An acidic patch beside exposed hydrocarbon poses a double problem for a binder, which must cover the nonpolar side chains without stranding the charged ones away from water. The target here, a bacterial iron-sulfur cluster assembly accessory protein, offered such a site, with aspartates and aliphatic residues interleaved along a short helix and flanked by strands and loops. All the structures and binding effects described here were predicted by computation, and none was measured.

The target sequence was: MGNQTLHITESAKSRISLMREKKDDPSLNLRVTVNGGGCAGYEIELAFDNAVSKEDTVFEGCVVTDDISLDLIKDSKIDFVTSTMGEEFKVLNPNAVSQCGCGTSFSL

The starting binder, a nanobody, was: QVQLQESGGGLVQAGGSLRLSCVASGRTSSSYVTVWFRQAPGKERKFVAAIHKSRTLYAESVKGRFTISRDNAKNTVHLQMNSLKPEDTAVYYCHSSLALSSDDYWGKGTQVTVSS

Backbone model:
């Protein structure tokens, strides 16, 4: 039910668990929010958040997104990657036209 | 099945207004998320505005100028476009879906041309 429109990789789940431990808050979720902006007309923002409202859906117990955001990012893969550019969460949206200027952001 | 039909496009001078309509044939509800996208020739499709129940989201480039609204009695979503600019020129598409479903529906598009 909660994971049919988002795929959360094991790497992402592990990093979320690490953040819960570091913040001493087992209720933290990775929140994925779409805001107006960016070159595609919207921008994806990532943050950790322990609030869940009635408009939210929680995927695999650790990723949360609201109903409008979910429509715009459905079928996306939520991943955590390590590269020469550093460590970051990524949202790979197969329905997005472009991620240029609509990069992922991470807020603590 | 749901079919979507856009209307209300046309040619308008800069500073003018247009009101687009997206009519659904078939039964939909406020549980569907409806989104307007636009696509200029040779460009990628861009988000314009979305509505779900009473909640809305706008691209920054249109905030304050465009208003999205829903008339559930007529199965219609409107996009009121004011203070139009030449950069708003595009084919406007409506899209509807349920967030937890793979079912999504697209209209055929309506052309909006804003002359300077």
């Amino acid at each position: 039910m909660g994971n049919q429109t988002l795929h959360i990789t094991e790497s992402a789940k592990s990093r979320i668990s690490l953040m819960r431990e570091k913040k001493d808050d087992p209720s933290l979720n990775l929140r994925v929010t779409v805001n107006g902006g960016g070159c595609a007309g919207y921008e994806i923002e990532l943050a950790f958040d322990n609030a869940v409202s009635k408009e939210d859906t929680v995927f695999e117990g650790c990723v949360v997104t609201d109903d409008i955001s979910l429509d715009l990012i459905k079928d996306s893969k939520i991943d955590f990657v390590t590269s020469t550019m550093g460590e970051e969460f990524k949202v790979l949206n197969p329905n997005a036209v472009s991620q240029c200027g609509c990069g992922t952001s991470f807020s603590l | 099945q749901v079919q979507l039909q856009e209307s209300g496009g046309g040619l308008v001078q800069a500073g003018g207004s247009l009101r687009l309509s997206c009519v659904a044939s078939g039964r939909t509800s406020s549980s569907y998320v409806t989104v307007w996208f636009r696509q200029a020739p040779g460009k990628e499709r861009k988000f314009v505005a979305a509505i779900h129940k009473s909640r809305t989201l706008y691209a920054e480039s249109v905030k304050g100028r465009f208003t999205i609204s829903r008339d559930n009695a007529k199965n219609t979503v409107h996009l009121q476009m004011n203070s139009l600019k030449p950069e708003d020129t595009a084919v406007y598409y409506c899209h509807s879906s349920l967030a937890l479903s793979s079912d999504d529906y697209w209209g055929k598009g309506t052309q909006v041309t804003v002359s300077s």

Residues are numbered sequentially along each chain, without an antibody numbering scheme. In the starting model, the binder's framework residue Phe47 lay against target Gly41, Tyr42 and Leu72. In CDR2, the second binding loop, His52 and Arg55 met the target's aspartates, while Leu57 covered a nonpolar patch. Each variant was made from the running best, initially this design, and compared with it.

The Ser97Asp variant ranked worse. The binder's Ser97, in CDR3, had hydrogen-bonded to target Asp71 and Lys74, whereas the variant could not be placed on the target with confidence. A carboxylate might pair with the lysine, but repulsion from Asp71 plausibly outweighed that benefit.

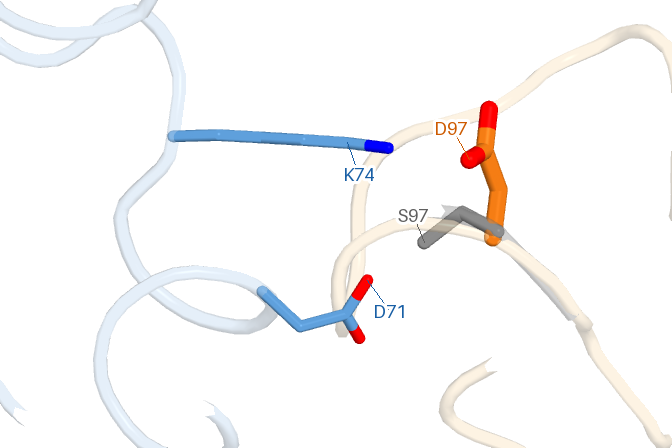
Ser97Asp is overlaid on the earlier design's pose near target Asp71 and Lys74, with the old side chain gray, the new one orange and target residues blue. Each close-up shows one of several predicted models, with close polar atoms joined by dashes; the text goes by what most predictions agree on, which may be fewer bonds.

Together, Ala59Val, Ala99Pro and Ser101Ile also ranked worse. Binder Ala59 had rested on target Gly41, while in CDR3 Ala99 grazed target Asp67 and Leu70, and Ser101 grazed Thr5 and Lys74. No reliable pose emerged. Added bulk or a proline-constrained backbone could have been responsible, but the effects could not be separated.

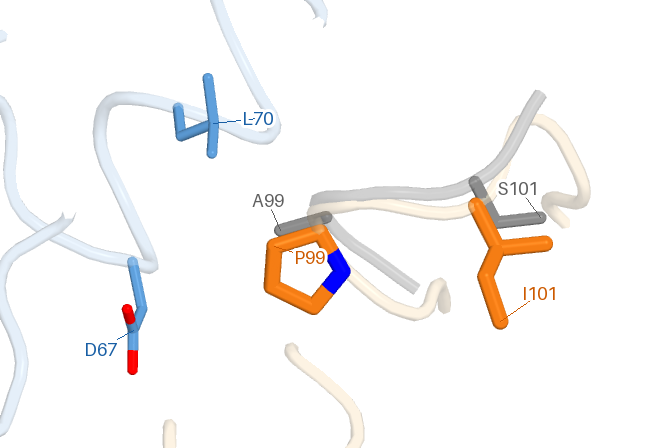
Ala99Pro and Ser101Ile are shown with target Asp67 and Leu70.

A variant carrying Ala59Ile and Asp104Glu was predicted to bind more weakly. The binder's Asp104 had only brushed target Lys74, and the new binding geometry was uncertain. Both branched replacements of Ala59 had now fared poorly, suggesting little room against target Gly41, although neither was tested alone.

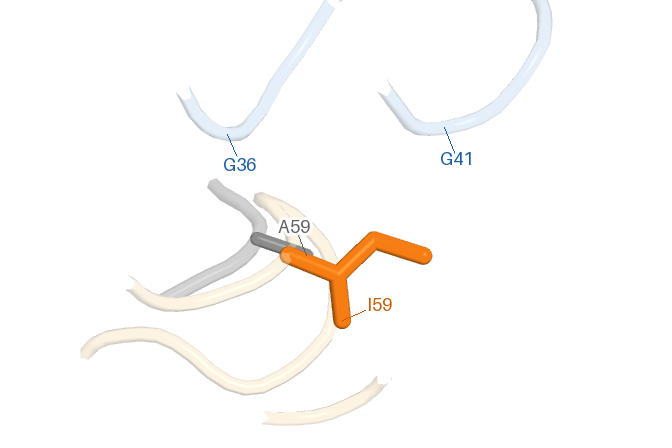
Ala59Ile is shown with target Gly36 and Gly41.

His52Lys, on its own, ranked worse. The binder's histidine had hydrogen-bonded to target Asp67 and packed against both it and Ile68; the lysine variant had no dependable pose. A positive charge looks attractive beside an aspartate, but a flexible chain probably could not replace a ring that supplied both a directed bond and a packing surface.

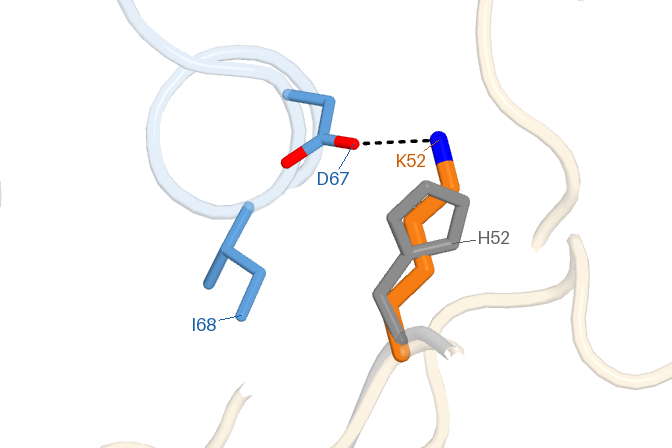
His52Lys is shown with target Asp67 and Ile68.

With Tyr58Phe and Leu100Ile, the ranking was essentially unchanged, and the starting design remained the running best. Binder residue 58 skimmed target Gly36 with or without its hydroxyl. Leu100 had packed on target Thr57, whereas isoleucine only grazed Asn3. Elsewhere, binder Ala50 gained packing on target Ile68 while binder Val35 lost it on Leu72, perhaps an even exchange.

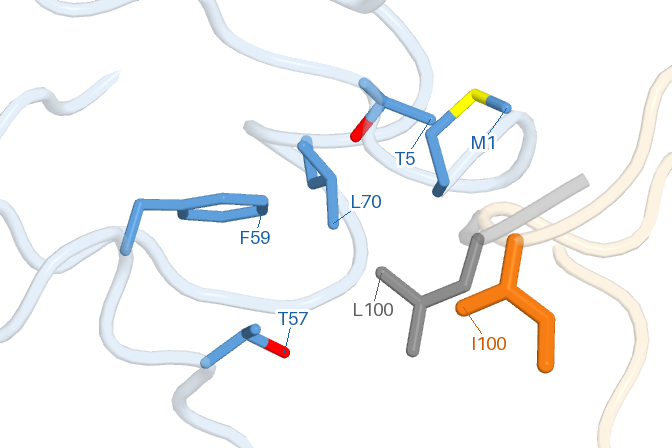
Leu100Ile is shown with target residues including Thr5, Thr57 and Leu70.

Leu100Gly ranked better and became the running best. The binder gave up its packing on target Thr57, and the glycine made only glancing contact with Thr5 and Leu70. Lost packing does not explain an improvement, but glycine permits backbone conformations that other residues disfavor, and it may have let CDR3 settle more comfortably.

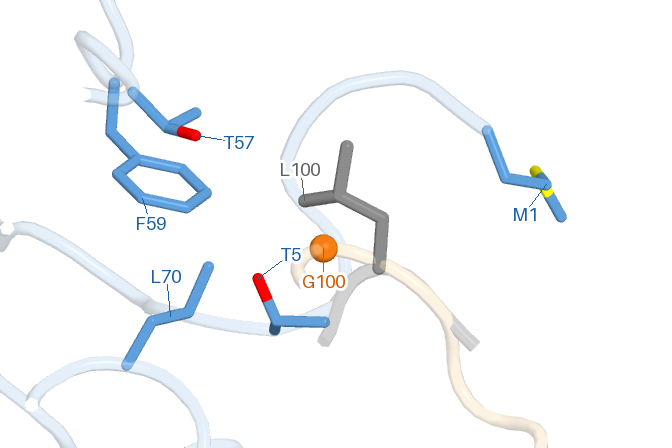
Leu100Gly is shown with target residues including Thr5, Thr57 and Leu70.

The pair Ser97Gly and Leu98Ile was predicted to bind more tightly and was carried forward. Binder residue 97 traded its hydrogen bond to target Asp71 for slight contact with Asp71 and Lys74, while residue 98, previously without a steady partner, just reached target Gln4. The serine's bond was evidently dispensable. A change in loop shape may have helped, though neither mutation could be credited individually.

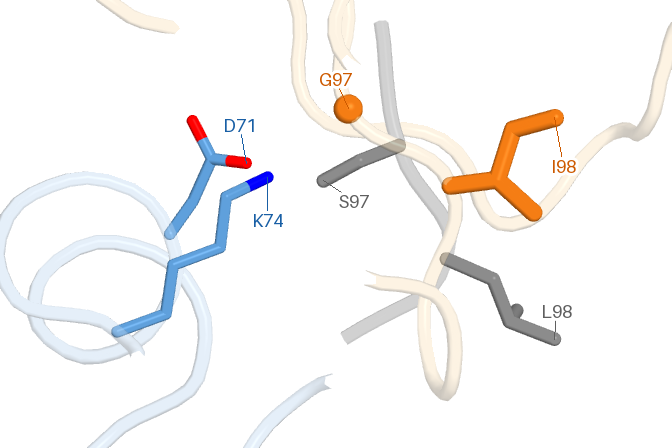
Ser97Gly and Leu98Ile are shown with target Asp71 and Lys74.

Combining Arg55Tyr with Leu57Gln gave a variant that ranked far worse. Binder Arg55 had formed salt bridges with target Asp66 and Asp67 and packed on Glu55, while Leu57 lay on target Val34, Asn35 and Ile68. The variant had no trustworthy pose, plausibly because it both removed a positive charge from an acidic cluster and put a polar amide on a largely nonpolar patch.

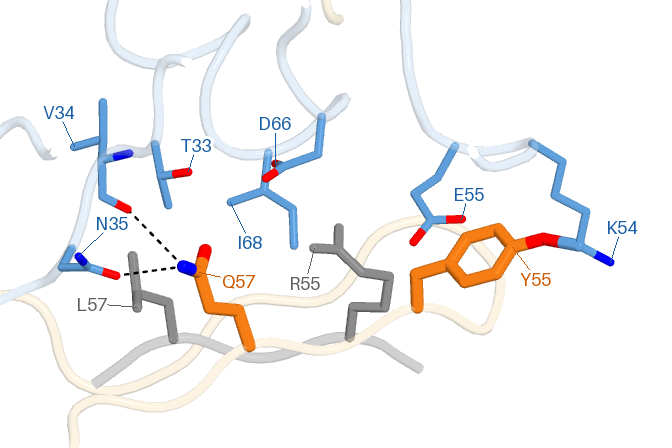
Arg55Tyr and Leu57Gln are shown with target residues including Val34, Glu55, Asp66 and Ile68.

His52Lys, Gly97Asn and Asp104Glu together were predicted to bind far more weakly. In the running best, binder His52 still bonded to target Asp67, Gly97 lay lightly against Asp71 and Lys74, and Asp104 now formed a salt bridge with Lys74. The variant's placement was unresolved. His52Lys had already been unfavorable alone, so the result said little about its companions.

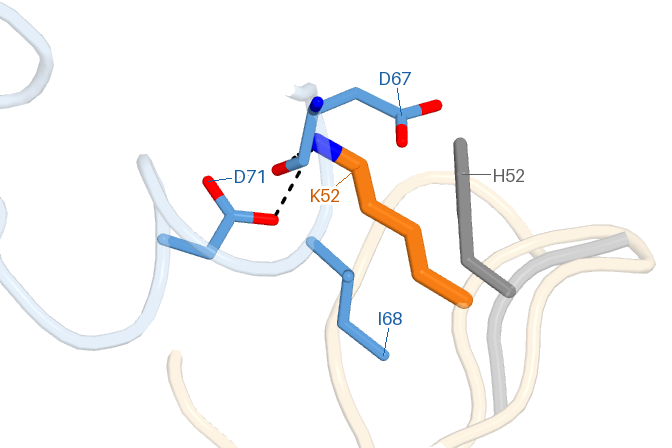
His52Lys is shown with target Asp67, Ile68 and Asp71.

The variant with Arg55His and Leu57Phe ranked far worse. Again the modelling did not settle on a pose. Histidine is shorter than arginine and mostly neutral, so it was unlikely to preserve the bridges to target Asp66 and Asp67. Phenylalanine kept binder position 57 hydrophobic but may have fitted poorly between target Val34 and Ile68.

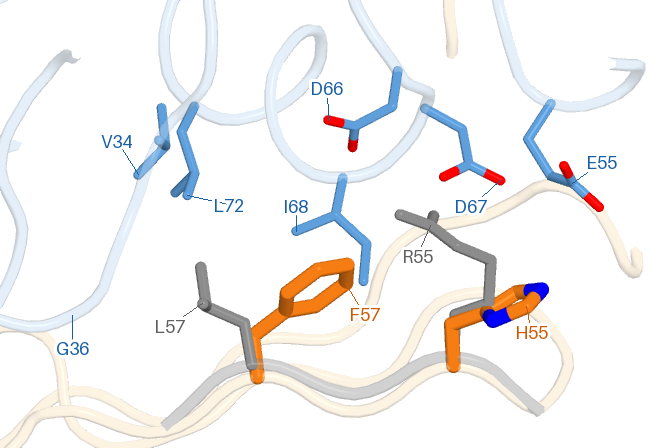
Arg55His and Leu57Phe are overlaid on the earlier design's pose, with target residues including Val34, Asp66, Asp67 and Ile68.

Ala99Phe alone ranked far worse. The binder's alanine had lightly touched target Gln4, and the phenylalanine merely skimmed Thr57 and Leu70. In this setting the large ring apparently found no firm seat, although such slight contacts did not explain the size of the drop.

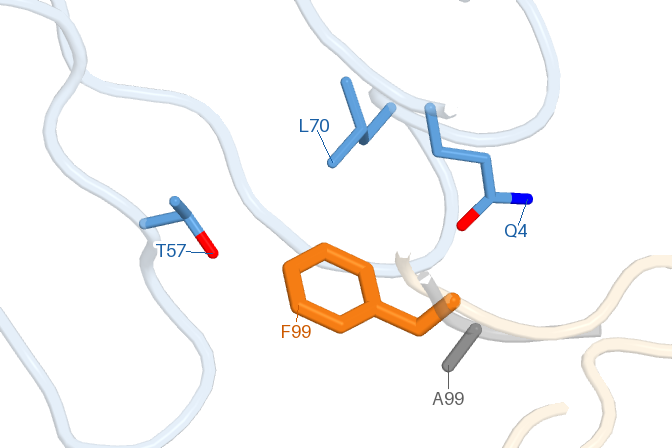
Ala99Phe is shown with target Gln4, Thr57 and Leu70.

For Thr56Ile with Ser101Arg, predicted binding was much weaker. Binder residue 56 grazed target Ile68 before and after. Ser101 had lain loosely by target Asn3, Gln4 and Lys74, whereas Arg101 made a backbone hydrogen bond to Lys74, and binder Ala99 gained packing on target Asp67. These added contacts left the decline unexplained, though a positive side chain near a lysine may have been costly.

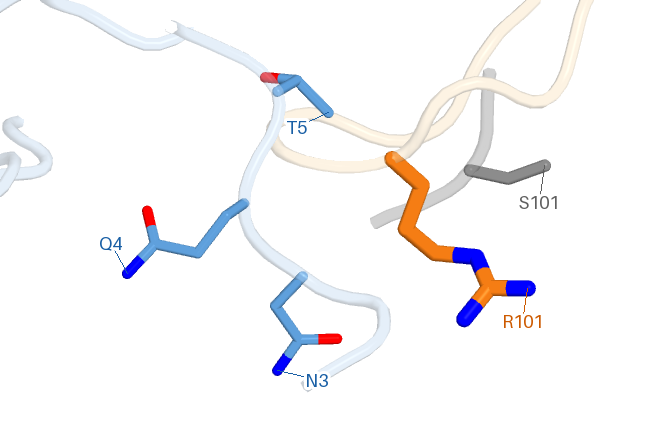
Ser101Arg is shown with target Asn3, Gln4 and Thr5.

Gly97Leu and Ser101Ala, made together, ranked far worse. Both CDR3 positions had touched the target only lightly, and the variant could not be reliably positioned. Leucine may have crowded the charged target pair Asp71 and Lys74, but loss of the binder's serine hydroxyl could also have mattered.

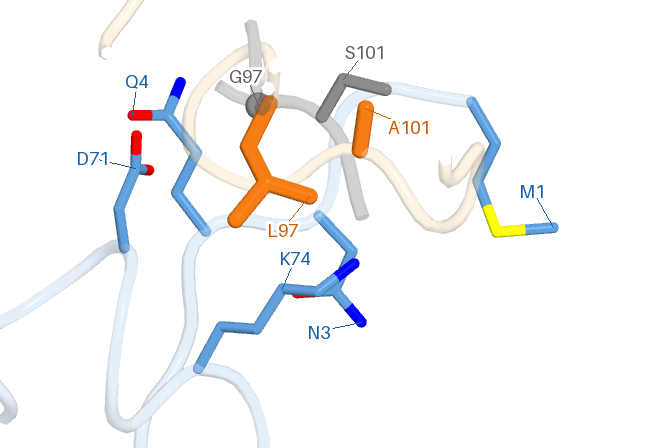
Gly97Leu and Ser101Ala are shown with target residues including Gln4, Asp71 and Lys74.

Ser30Asp left the ranking about where it was and was not kept. This CDR1 position had no steady target contact with either side chain. A backbone hydrogen bond that the running best made between binder Gly100 and target Gln4 disappeared, suggesting that this bond alone was not decisive.

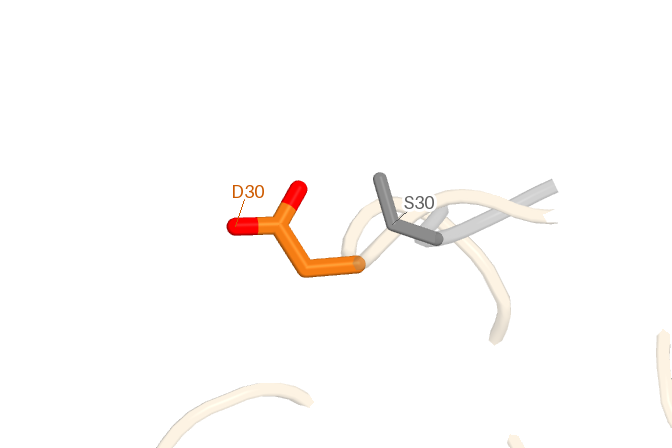
Ser30Asp is shown with no target residue close enough to be drawn.

The combination of Ser101Asp and Ser102Tyr was predicted to bind far more weakly. Both binder serines had sat loosely by target Asn3, Gln4 and Lys74, with Ser102 also near Asp75. No pose could be assigned with confidence. Charge and bulk may have been hard to accommodate so close to the target's N-terminal loop.

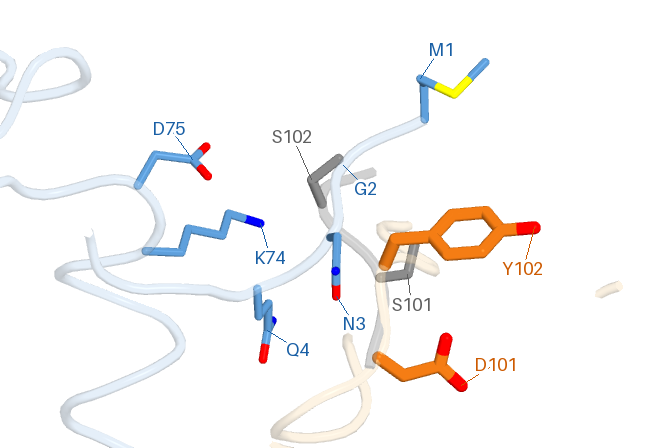
Ser101Asp and Ser102Tyr are shown with target residues including Asn3, Gln4, Lys74 and Asp75.

Ser31Asp, Tyr32Leu and Ala99Phe together ranked better, and all three entered the running best. Binder residues 31 and 32, in CDR1, had no steady target contact before or after. Where Ala99 had grazed target Gln4, Phe99 now packed on Asp67, and binder Ser102 gained a backbone-to-backbone hydrogen bond with target Gly2. Because Ala99Phe alone had ranked far worse, one or both CDR1 mutations evidently mattered, perhaps by changing how CDR3 was supported.

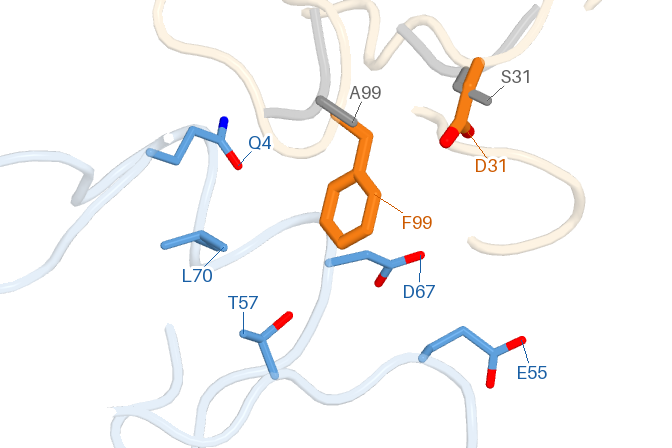
Ala99Phe and Ser31Asp are shown with target residues including Gln4, Asp67 and Leu70.

Gly100Ser with Asp104His ranked far worse. Binder Gly100 had hydrogen-bonded through its backbone to target Gln4, whereas serine only brushed Asn3. His104 escaped the aspartate's proximity to the like-charged target Asp71, but exchanged the Lys74 salt bridge for a hydrogen bond to Asn95. Binder Ser101 and Ser102 also lost their backbone bonds to target Gln4 and Gly2. New backbone bonds from binder Ser101 and Asp103 to Lys74, and Phe99 packing on target Leu70, apparently did not compensate.

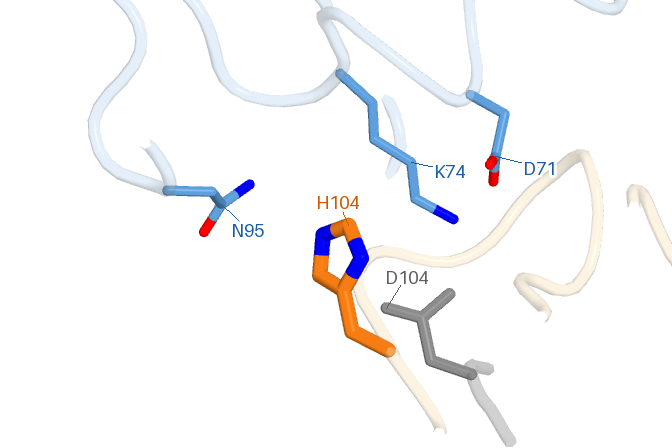
Asp104His is shown with target Asp71, Lys74 and Asn95.

Tried on the updated running best, Ser30Asp again made no appreciable difference to the ranking and was not adopted. Neither side chain engaged the target steadily, consistent with a binder position outside the interface.

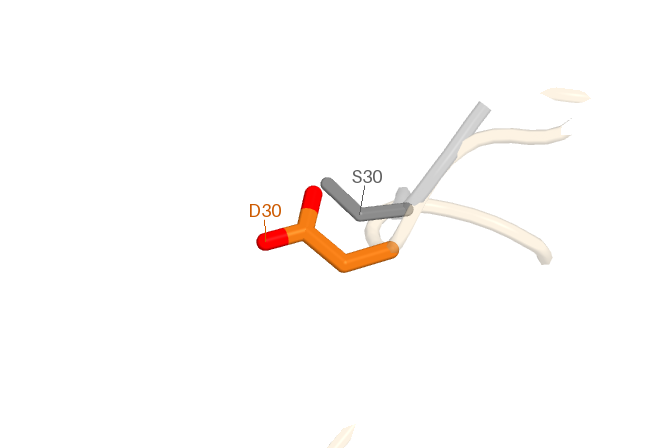
Ser30Asp is shown on the updated design, with no target residue near enough to draw.

The best design overall carried Ser31Asp, Tyr32Leu, Ser97Gly, Leu98Ile, Ala99Phe and Leu100Gly. It ranked far better than the start, although its predicted interface was only moderately confident.

Its sequence was: QVQLQESGGGLVQAGGSLRLSCVASGRTSSDLVTVWFRQAPGKERKFVAAIHKSRTLYAESVKGRFTISRDNAKNTVHLQMNSLKPEDTAVYYCHSGIFGSSDDYWGKGTQVTVSS

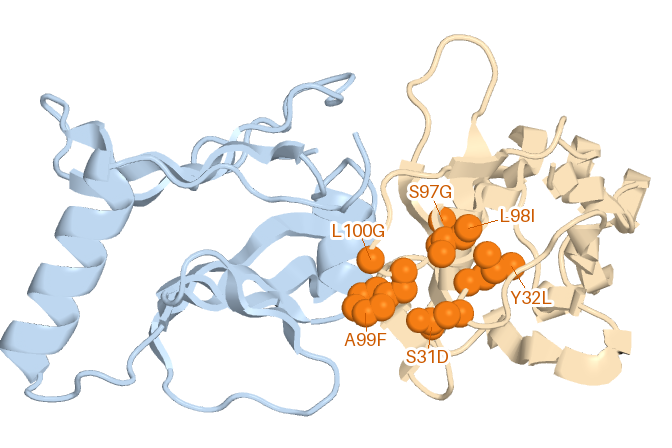
The final complex is shown with the target pale blue, the binder pale orange and the side chains that differ from the start as orange spheres.

For this target, the predictions favored keeping CDR2's match of charge and shape: binder Arg55 against target Asp66 and Asp67, the His52 ring against Asp67 and Ile68, aliphatic Leu57 on Val34 and Ile68, and small Ala59 over Gly41. Only His52 among these was tested alone. Binder Phe47, which also bonded to the backbone of target Ala40, and Val35 covered target Leu72, while binder Val33 rested on Asp71, but none of these was varied.

In CDR3, the predictions favored glycine at binder position 100 and, alongside Ile98, at 97. The preferred loop kept small serines at 101 and 102, ran its backbone along target Gly2 and Gln4, and paired Asp104 with target Lys74. Phenylalanine at 99 was favored only with the CDR1 mutations. The changes to avoid, by these predictions, were aspartate at binder position 97, lysine at 52, joint replacement of Arg55 and Leu57 and, less certainly, added bulk at 59, 97, 101 or 102.